# Reading a Nanobody Interface on RecR

The target is the recombination protein RecR from Pseudomonadota, a protein that takes part in DNA repair; the chain used here may be one domain of it. The binder is a nanobody, a single antibody domain that meets its target mainly through three loops, CDR1, CDR2 and CDR3. Every structure and every verdict below is computed, not measured, so whether any of these designs really binds is unknown.

Target sequence: MKNNIPAELTKSINALAKLPGVGRVSAKRAVLHMLQDKSLIANLVENLTALEQNITTCQVCGNIATSEICDICQDEQRDSKLLCVVEGVSQLWAMESAESFGGKYFVLNGLLNALEGKGPDEIGITKLINLVQQNKVEEVILAISASVDGQTTTHVIAESLQTCDNVQVTSLAKGIPVGAGLDYMDSGTLFLALKNRNSL

Starting nanobody: QVQLQESGGGLVQPGGSLRLSCAASGSTFSRIYFGWYRQDPGKGRELVALILSNGSTKYAGSVKGRFTISRDNAKNTVYLEMSSLKPEDTAVYYCNAWDGFRFRPEGDFWGQGTQVTVSS

Computed backbone of the complex, before any changes:
Amino acid sequence: MKNNIPAELTKSINALAKLPGVGRVSAKRAVLHMLQDKSLIANLVENLTALEQNITTCQVCGNIATSEICDICQDEQRDSKLLCVVEGVSQLWAMESAESFGGKYFVLNGLLNALEGKGPDEIGITKLINLVQQNKVEEVILAISASVDGQTTTHVIAESLQTCDNVQVTSLAKGIPVGAGLDYMDSGTLFLALKNRNSL
Amino acid sequence: QVQLQESGGGLVQPGGSLRLSCAASGSTFSRIYFGWYRQDPGKGRELVALILSNGSTKYAGSVKGRFTISRDNAKNTVYLEMSSLKPEDTAVYYCNAWDGFRFRPEGDFWGQGTQVTVSS
């Protein structure tokens, strides 16, 4: 027997189900809930439209910005010689919410992955190397996950930075959950991970 | 440069209390993060308690519920209130300060230490 679900419902459910952490069951519940209160739909559309129009990517570091350069990159009180490399913006937010770090960031566009076509240029390694050279960065802290892709990415970045003069490469202390795990770390634990970071 | 002076150590009976103080001088624009560490002979320094500039605290499991770290920013002083002291708490206690915006070795400051001895 054929399913008679309207196409508009199916398309909306499928669009939401593409989001990380949202399965098809959850997407269906969300869409059906929004139909019970259509002002919720209107508000969501308005806010998502504003997000698309007003939020951009920082041209220097890849953070979220409302202009061409983000607030962190513009902050003259921060140590421009100390650069923390993170896998994504949510890790940057975790570091910032902990108030434990006074340097600047570089946000990768994910990790190296040959099967997904994510090579060095695609995730921003070339841009990172140029930034390190241009700003005469003295230390690069790698806050990258210990997965196979993360270890590969870490090694490629460390090797690439060998062409830069007077650059020390470090990583967060062993046993600390980096990458996505940073989102769940308390401020004191994150501070100690930074303080006790290891040379590579 | 930050200079740290600990005080308040001494001899106390088990179950007793002490208050350690650490006065910081030579402060800068940068945020200062404070910690108390302790050291037994022949071992490395062990974190006892940590307080960040936003007031967040962290304690070693062995002292949680018995020790309290606090800071008085007007006096540039950090405190460690120690209660229910045990012989195992006997150690030299060091105040540590970290310049939060200069995440480098030159931003890591240590006091000379104060002896705490818990014995009957």

Residues in both chains are numbered sequentially, with no antibody numbering scheme.

The site on the target has a greasy centre, where F191, L192 and L194 lie on a helix with S187, G188, T189 and K195. Beside it runs a loop containing E99, S100, F101 and G102. Charged residues surround these parts: R78, K81 and R197 are basic, while D79, E138 and E139 are acidic. A binder therefore meets oily, polar and charged surface within a small area.

## CDR1 and the charged rim

What does the mutant Y33H do, replacing a tyrosine in CDR1 with the smaller histidine?

Prediction: Y33H comes out ahead of the starting design and becomes the current lead. The starting design has no reliable modelled complex, so the contacts of Y33 are unknown. In the mutant, the H33 side chain hydrogen-bonds to the backbone of the target's E99 and rests against the target's F191. Histidine is both polar and aromatic, which may suit a spot offering both kinds of contact.

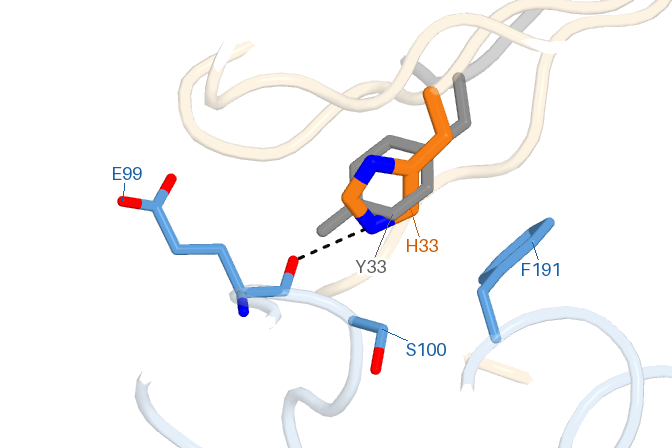
Close-up of Y33H with the target's E99, S100 and F191; the old side chain is gray, the new one orange and the target's residues blue. Here and below, any dashes link polar atoms that lie close in one sampled model; a bond that most other predictions lack is treated as absent in the text.

How does R31L/N96F/R104E compare, with one substitution in CDR1 and two in CDR3?

Prediction: this mutant is expected to be a much weaker binder, and the current lead stays. In the lead, R104 forms salt bridges with the target's D79 and E138, N96 hydrogen-bonds to K195, and R31 sits near R78, a residue of like charge. The mutant cannot be placed reliably, so its new contacts are unknown. One likely problem is that E104 brings negative charge towards two acids, but the three substitutions are not separated.

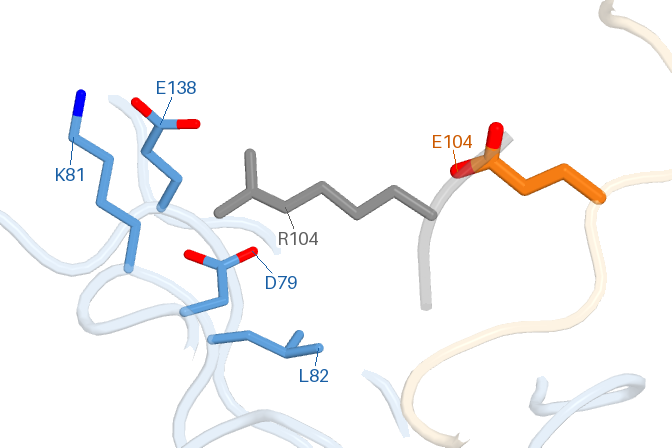
Close-up of R104E, laid onto the earlier design's pose, with the target's D79, K81, L82 and E138.

What if R31Y/K58L/R104M changes CDR1, CDR2 and CDR3 at once?

Prediction: the mutant ranks lower, and the current lead is kept. K58 in the lead lies against the target's G188 and L192 and hydrogen-bonds to T189, while R104 holds its salt bridges with D79 and E138. R31 is still close to R78. No trustworthy pose shows what replaces these contacts. Leucine and methionine carry no charge and cannot hydrogen-bond through their side chains as lysine and arginine do, which may explain the loss, though the share of each substitution is unresolved.

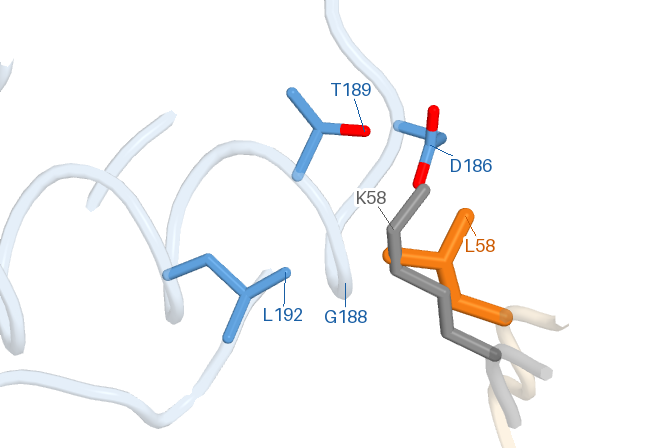
Close-up of K58L with the target's D186, G188, T189 and L192.

## CDR2 along the helix

How does L52Y/S53L fare, with two neighbouring CDR2 residues exchanged for larger ones?

Prediction: L52Y/S53L is predicted to be strongly deleterious, so the current lead remains. L52 nestles against the target's S187 and F191, whereas S53 only grazes E99. The mutant's own contacts cannot be read with confidence. Tyrosine may simply be too large for the place leucine occupies, although S53L could also contribute.

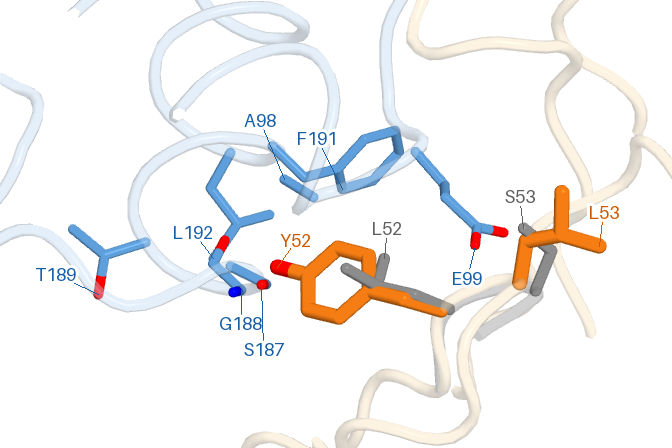
Close-up of L52Y and S53L, laid onto the earlier design's pose, with the target's A98, E99, S187, G188, T189, F191 and L192.

Does K58Y/R102Y, which puts one tyrosine in CDR2 and another in CDR3, raise or lower the ranking?

Prediction: it falls behind the current lead, which carries on unchanged. K58 is the better-connected of the two, touching the target's G188 and L192 and hydrogen-bonding to T189; R102 has only slight contact with D79 and L82. Where the tyrosines settle is uncertain. A rigid ring at 58 may not reproduce the contacts of lysine's long, flexible chain, but the pair is tested only together.

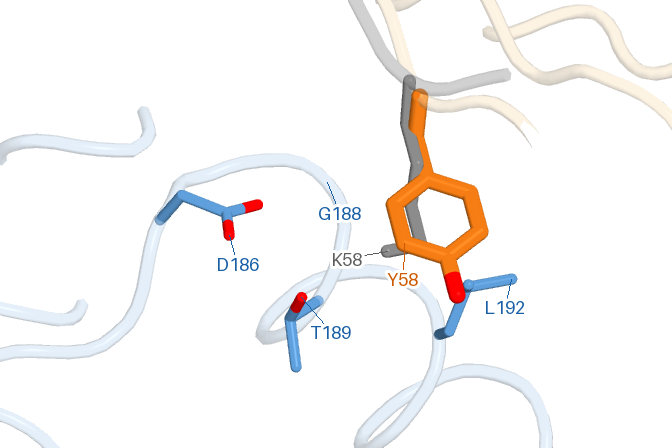
Close-up of K58Y with the target's D186, G188, T189 and L192.

What does S56N do, giving a short polar CDR2 residue a longer polar side chain?

Prediction: S56N is expected to be neutral, and the current lead is retained. S56 has only marginal contact with the target's S187, while N56 hydrogen-bonds to it. Elsewhere, the binder's F103 also comes to rest on K195. The added contacts look favourable, so they do not explain why the ranking fails to move.

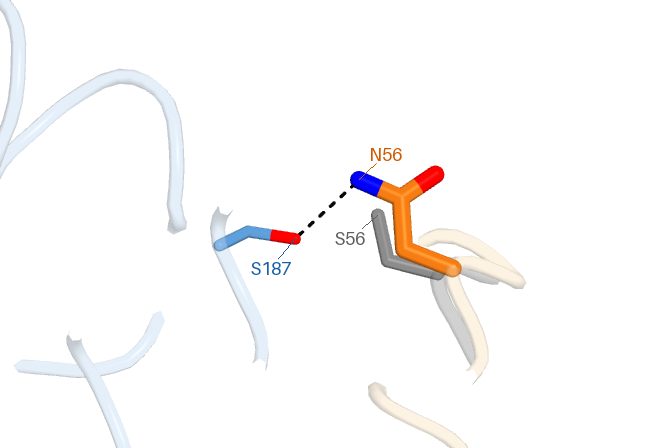
Close-up of S56N with the target's S187.

And S56D, which places a negative charge at the same CDR2 position?

Prediction: again there is little to choose between the mutant and the current lead, which stays in place. D56 hydrogen-bonds to the target's S187, where S56 made only marginal contact. Since the neutral asparagine and the charged aspartate give the same verdict, this hydrogen bond probably adds little at this position.

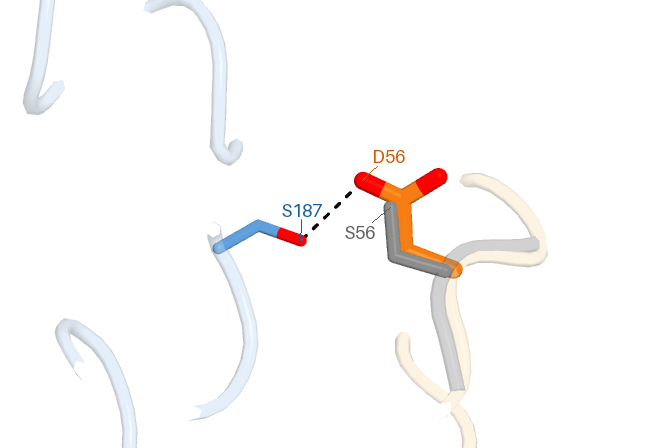
Close-up of S56D with the target's S187.

What happens with R31A/L50F/L52Q, one substitution in CDR1 and two in CDR2?

Prediction: the mutant is expected to be a weaker binder and is not carried forward. In the current lead, L50 lies on the target's G188, F191 and L192, and L52 on S187 and F191; R31 is near the like-charged R78. The mutant's pose is too uncertain to show what follows. Polar glutamine is a doubtful match for the greasy contact with F191, but this combination cannot assign the blame.

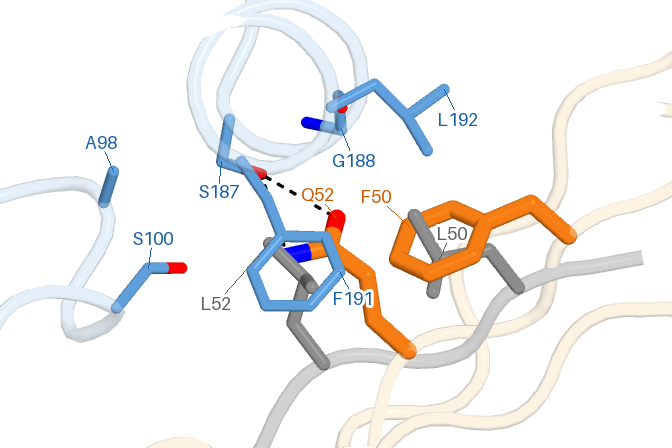
Close-up of L50F and L52Q with the target's A98, S100, S187, G188, F191 and L192.

## The CDR3 tip and its neighbours

How does F101Y/F103M compare, with two phenylalanines in CDR3 replaced by tyrosine and methionine?

Prediction: the mutant ranks higher and becomes the current lead. The binder's F101 had only light contact with the target's D79 and G102; Y101 lies against Q77, R78 and G102. At 103, both residues touch the target's F101, F191 and L194 and keep a hydrogen bond from their own backbone to R197. Methionine gives up contact with L82 and R197 and gains S100. The fuller contact at 101 may help, but the two substitutions arrive together.

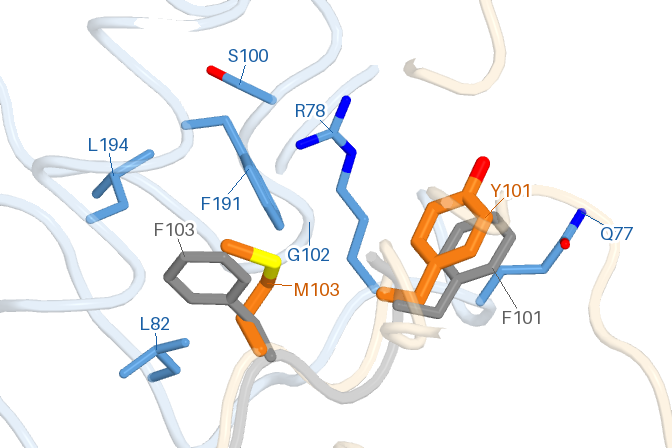
Close-up of F101Y and F103M with the target's Q77, R78, L82, S100, G102, F191 and L194.

What does L50H/L52E/R102K do, with two polar substitutions in CDR2 and a basic-for-basic exchange in CDR3?

Prediction: it comes out far behind, leaving the current lead as it was. L50 and L52 cover the target's F191, with L50 also on G188 and L192 and L52 on S187. R102 meets D79 and L82 only at the margin. No dependable pose is available for the mutant. Putting a charged glutamate beside oily F191 is a plausible fault, though its effect is not isolated.

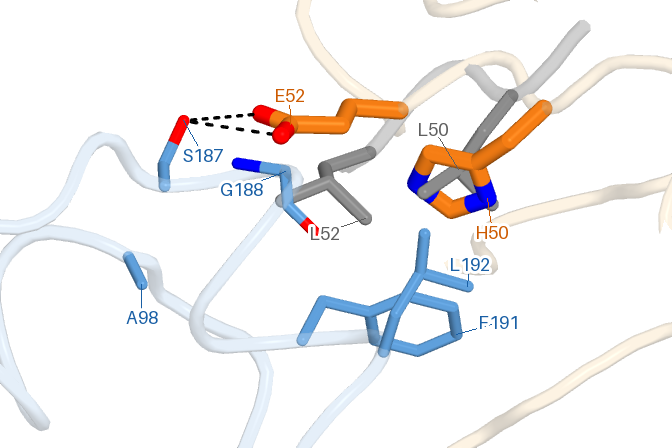
Close-up of L50H and L52E with the target's A98, S187, G188, F191 and L192.

What if CDR3 carries R104W, a large aromatic in place of a positive charge?

Prediction: R104W is predicted to be deleterious, and the current lead stands. The salt bridges from R104 to the target's D79 and E138 disappear. W104 instead touches Q168, T170, R197 and S199, and its backbone hydrogen-bonds to E139. Nearby, M103 loses F191, L194 and its backbone hydrogen bond to R197 while gaining E138, and H33 gains contact with S100. Tryptophan has no charge to pair with the two acids, and its new contacts apparently do not compensate.

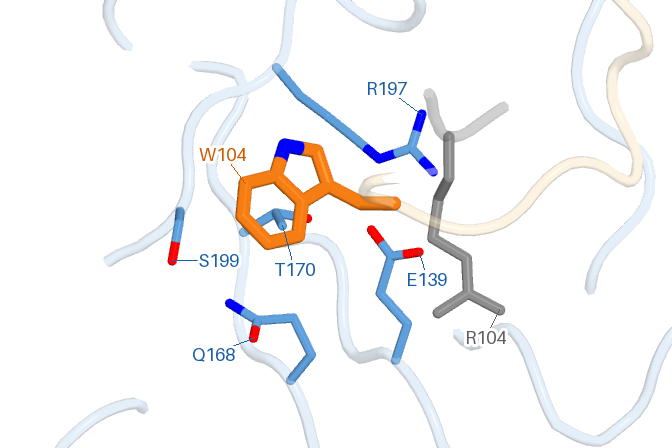
Close-up of R104W, with the old binder laid onto the new pose, and the target's E139, Q168, T170, R197 and S199.

## CDR1 and CDR2 beside the target's loop

How does H33Y/N54F rank, restoring the original tyrosine in CDR1 and adding phenylalanine in CDR2?

Prediction: the mutant is expected to be a far weaker binder, so the current lead is kept. Its H33 side chain hydrogen-bonds to the backbone of the target's E99 and lies on F191. The N54 side chain hydrogen-bonds to the backbone of A98 and touches E99. The mutant's arrangement is unclear, but phenylalanine cannot supply the hydrogen bond made by asparagine's side chain. How much each substitution costs remains open.

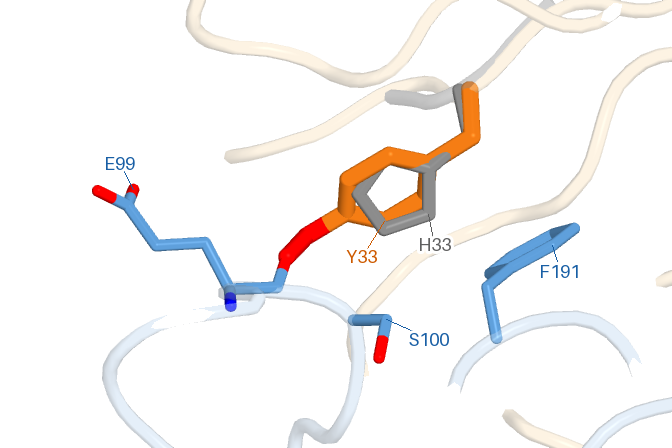
Close-up of H33Y with the target's E99, S100 and F191.

What does L52F do by itself, exchanging one greasy CDR2 side chain for a larger, aromatic one?

Prediction: L52F ranks far lower, and the current lead remains. L52 rests on the target's S187 and F191; the position of F52 cannot be modelled with confidence. Because phenylalanine is also hydrophobic, greasiness alone seems insufficient here, and its extra bulk is the likelier difficulty.

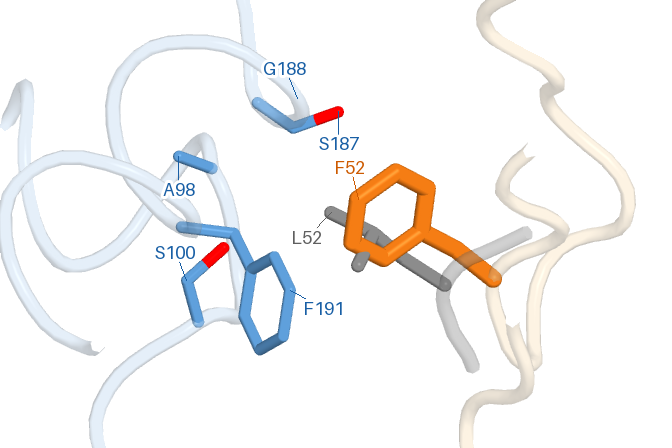
Close-up of L52F with the target's A98, S100, S187, G188 and F191.

## CDR3 from the loop to the helix

What follows from G100K, which gives a bare CDR3 position a long, positively charged side chain?

Prediction: G100K is predicted to be beneficial and becomes the current lead. G100 already has a backbone-to-backbone hydrogen bond with the target's G102, and K100 keeps it. The lysine side chain adds a hydrogen bond to the backbone of E99 and contact with the target's F101. H33 also gains a hydrogen bond to the backbone of S100, while framework residue Y37 loses one to K195. Lysine's reach probably helps, since glycine has no side chain to offer.

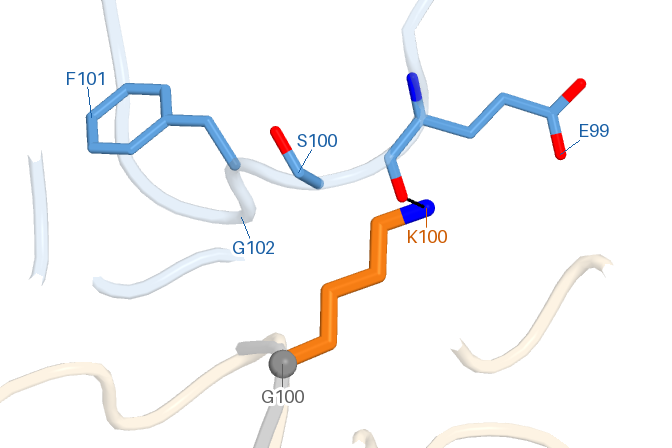
Close-up of G100K with the target's E99, S100, F101 and G102.

How does M103Y compare, putting an aromatic, hydroxyl-bearing residue in CDR3?

Prediction: M103Y comes out far behind, and the current lead is unchanged. M103 touches the target's F101, F191 and L194, and its backbone hydrogen-bonds to R197. Y103 loses F101, F191 and that backbone bond, but touches L82, L194 and R197, and its side chain hydrogen-bonds to R197 and to the backbone of L194 and K195. Meanwhile K100 loses its side-chain contacts with E99 and F101, H33 shifts its hydrogen bond from S100 to E99, and Y37 regains K195. The disturbance around position 100 may matter, but the mixed contacts do not fully explain so large a drop.

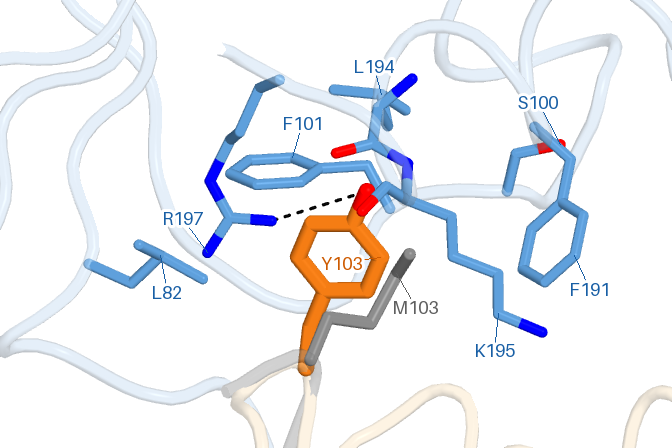
Close-up of M103Y with the target's L82, S100, F101, F191, L194, K195 and R197.

What does L52I/W98V/D108E do, reshaping one CDR2 residue and two in CDR3 while keeping the character of each broadly similar?

Prediction: the mutant ranks higher and takes over as the current lead. I52 retains the target's S187 and F191 and adds G188. V98 keeps F191 but gives up W98's contact with K195. E108 preserves D108's salt bridge with K195, and Y37 regains its hydrogen bond to that lysine. The extra contact at 52 may contribute, but no substitution can be credited alone.

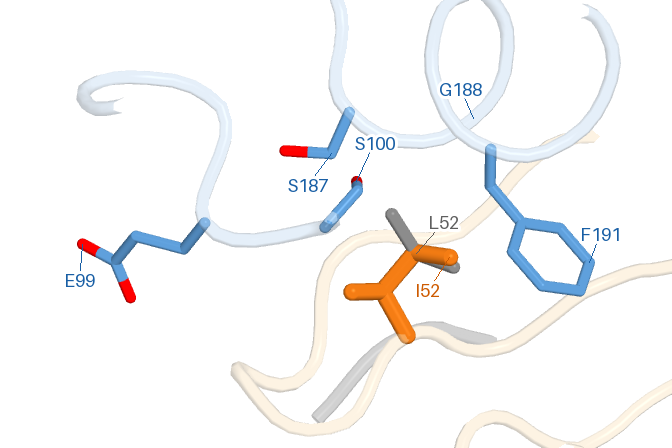
Close-up of L52I with the target's E99, S100, S187, G188 and F191.

## The complete interface

This last mutant is the overall best. It combines Y33H, L52I, W98V, G100K, F101Y, F103M and D108E, and is predicted to be a far stronger binder than the starting design. Its modelled interface is confident.

Final nanobody: QVQLQESGGGLVQPGGSLRLSCAASGSTFSRIHFGWYRQDPGKGRELVALIISNGSTKYAGSVKGRFTISRDNAKNTVYLEMSSLKPEDTAVYYCNAVDKYRMRPEGEFWGQGTQVTVSS

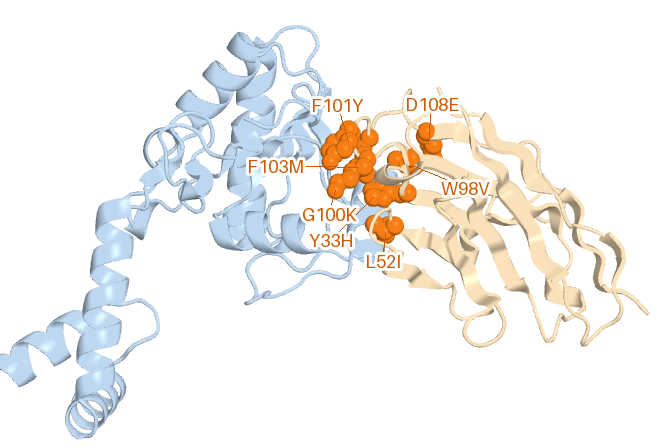
The whole final complex, with the target pale blue, the binder pale orange and the side chains that differ from the start shown as orange spheres.

## What this site wants from a binder

The predictions favor a compact aliphatic side chain at 52, over the target's S187 and F191. Leucine and isoleucine both serve; phenylalanine alone is strongly disfavored, and mutants carrying tyrosine, glutamine or glutamate also fall behind. Leucine at 50 covers F191 and L192 and is worth keeping, though its replacements are tested only in combinations.

At 104, they favor arginine facing D79 and E138. Tryptophan alone ranks lower, as do combinations containing glutamate or methionine, so losing the positive charge is best avoided. At the other charged contact, either aspartate or glutamate at 108 can pair with K195.

Near the target's loop, histidine at 33 and lysine at 100 are each supported by a single substitution. Asparagine at 54 and lysine at 58 make useful-looking polar contacts, but the evidence for them comes from mixed mutants. Tyrosine at 101 and methionine at 103 arrive as a pair; at 103, a later change to tyrosine is strongly disfavored, although phenylalanine is acceptable in an earlier lead.

Position 56 is tolerant: an extra hydrogen bond there brings no predicted gain. Positions 31, 96 and 102 remain unresolved. The broad lesson is to match each part of the site: compact and greasy over the helix, positive towards the acids, negative towards K195, and able to hydrogen-bond along the loop.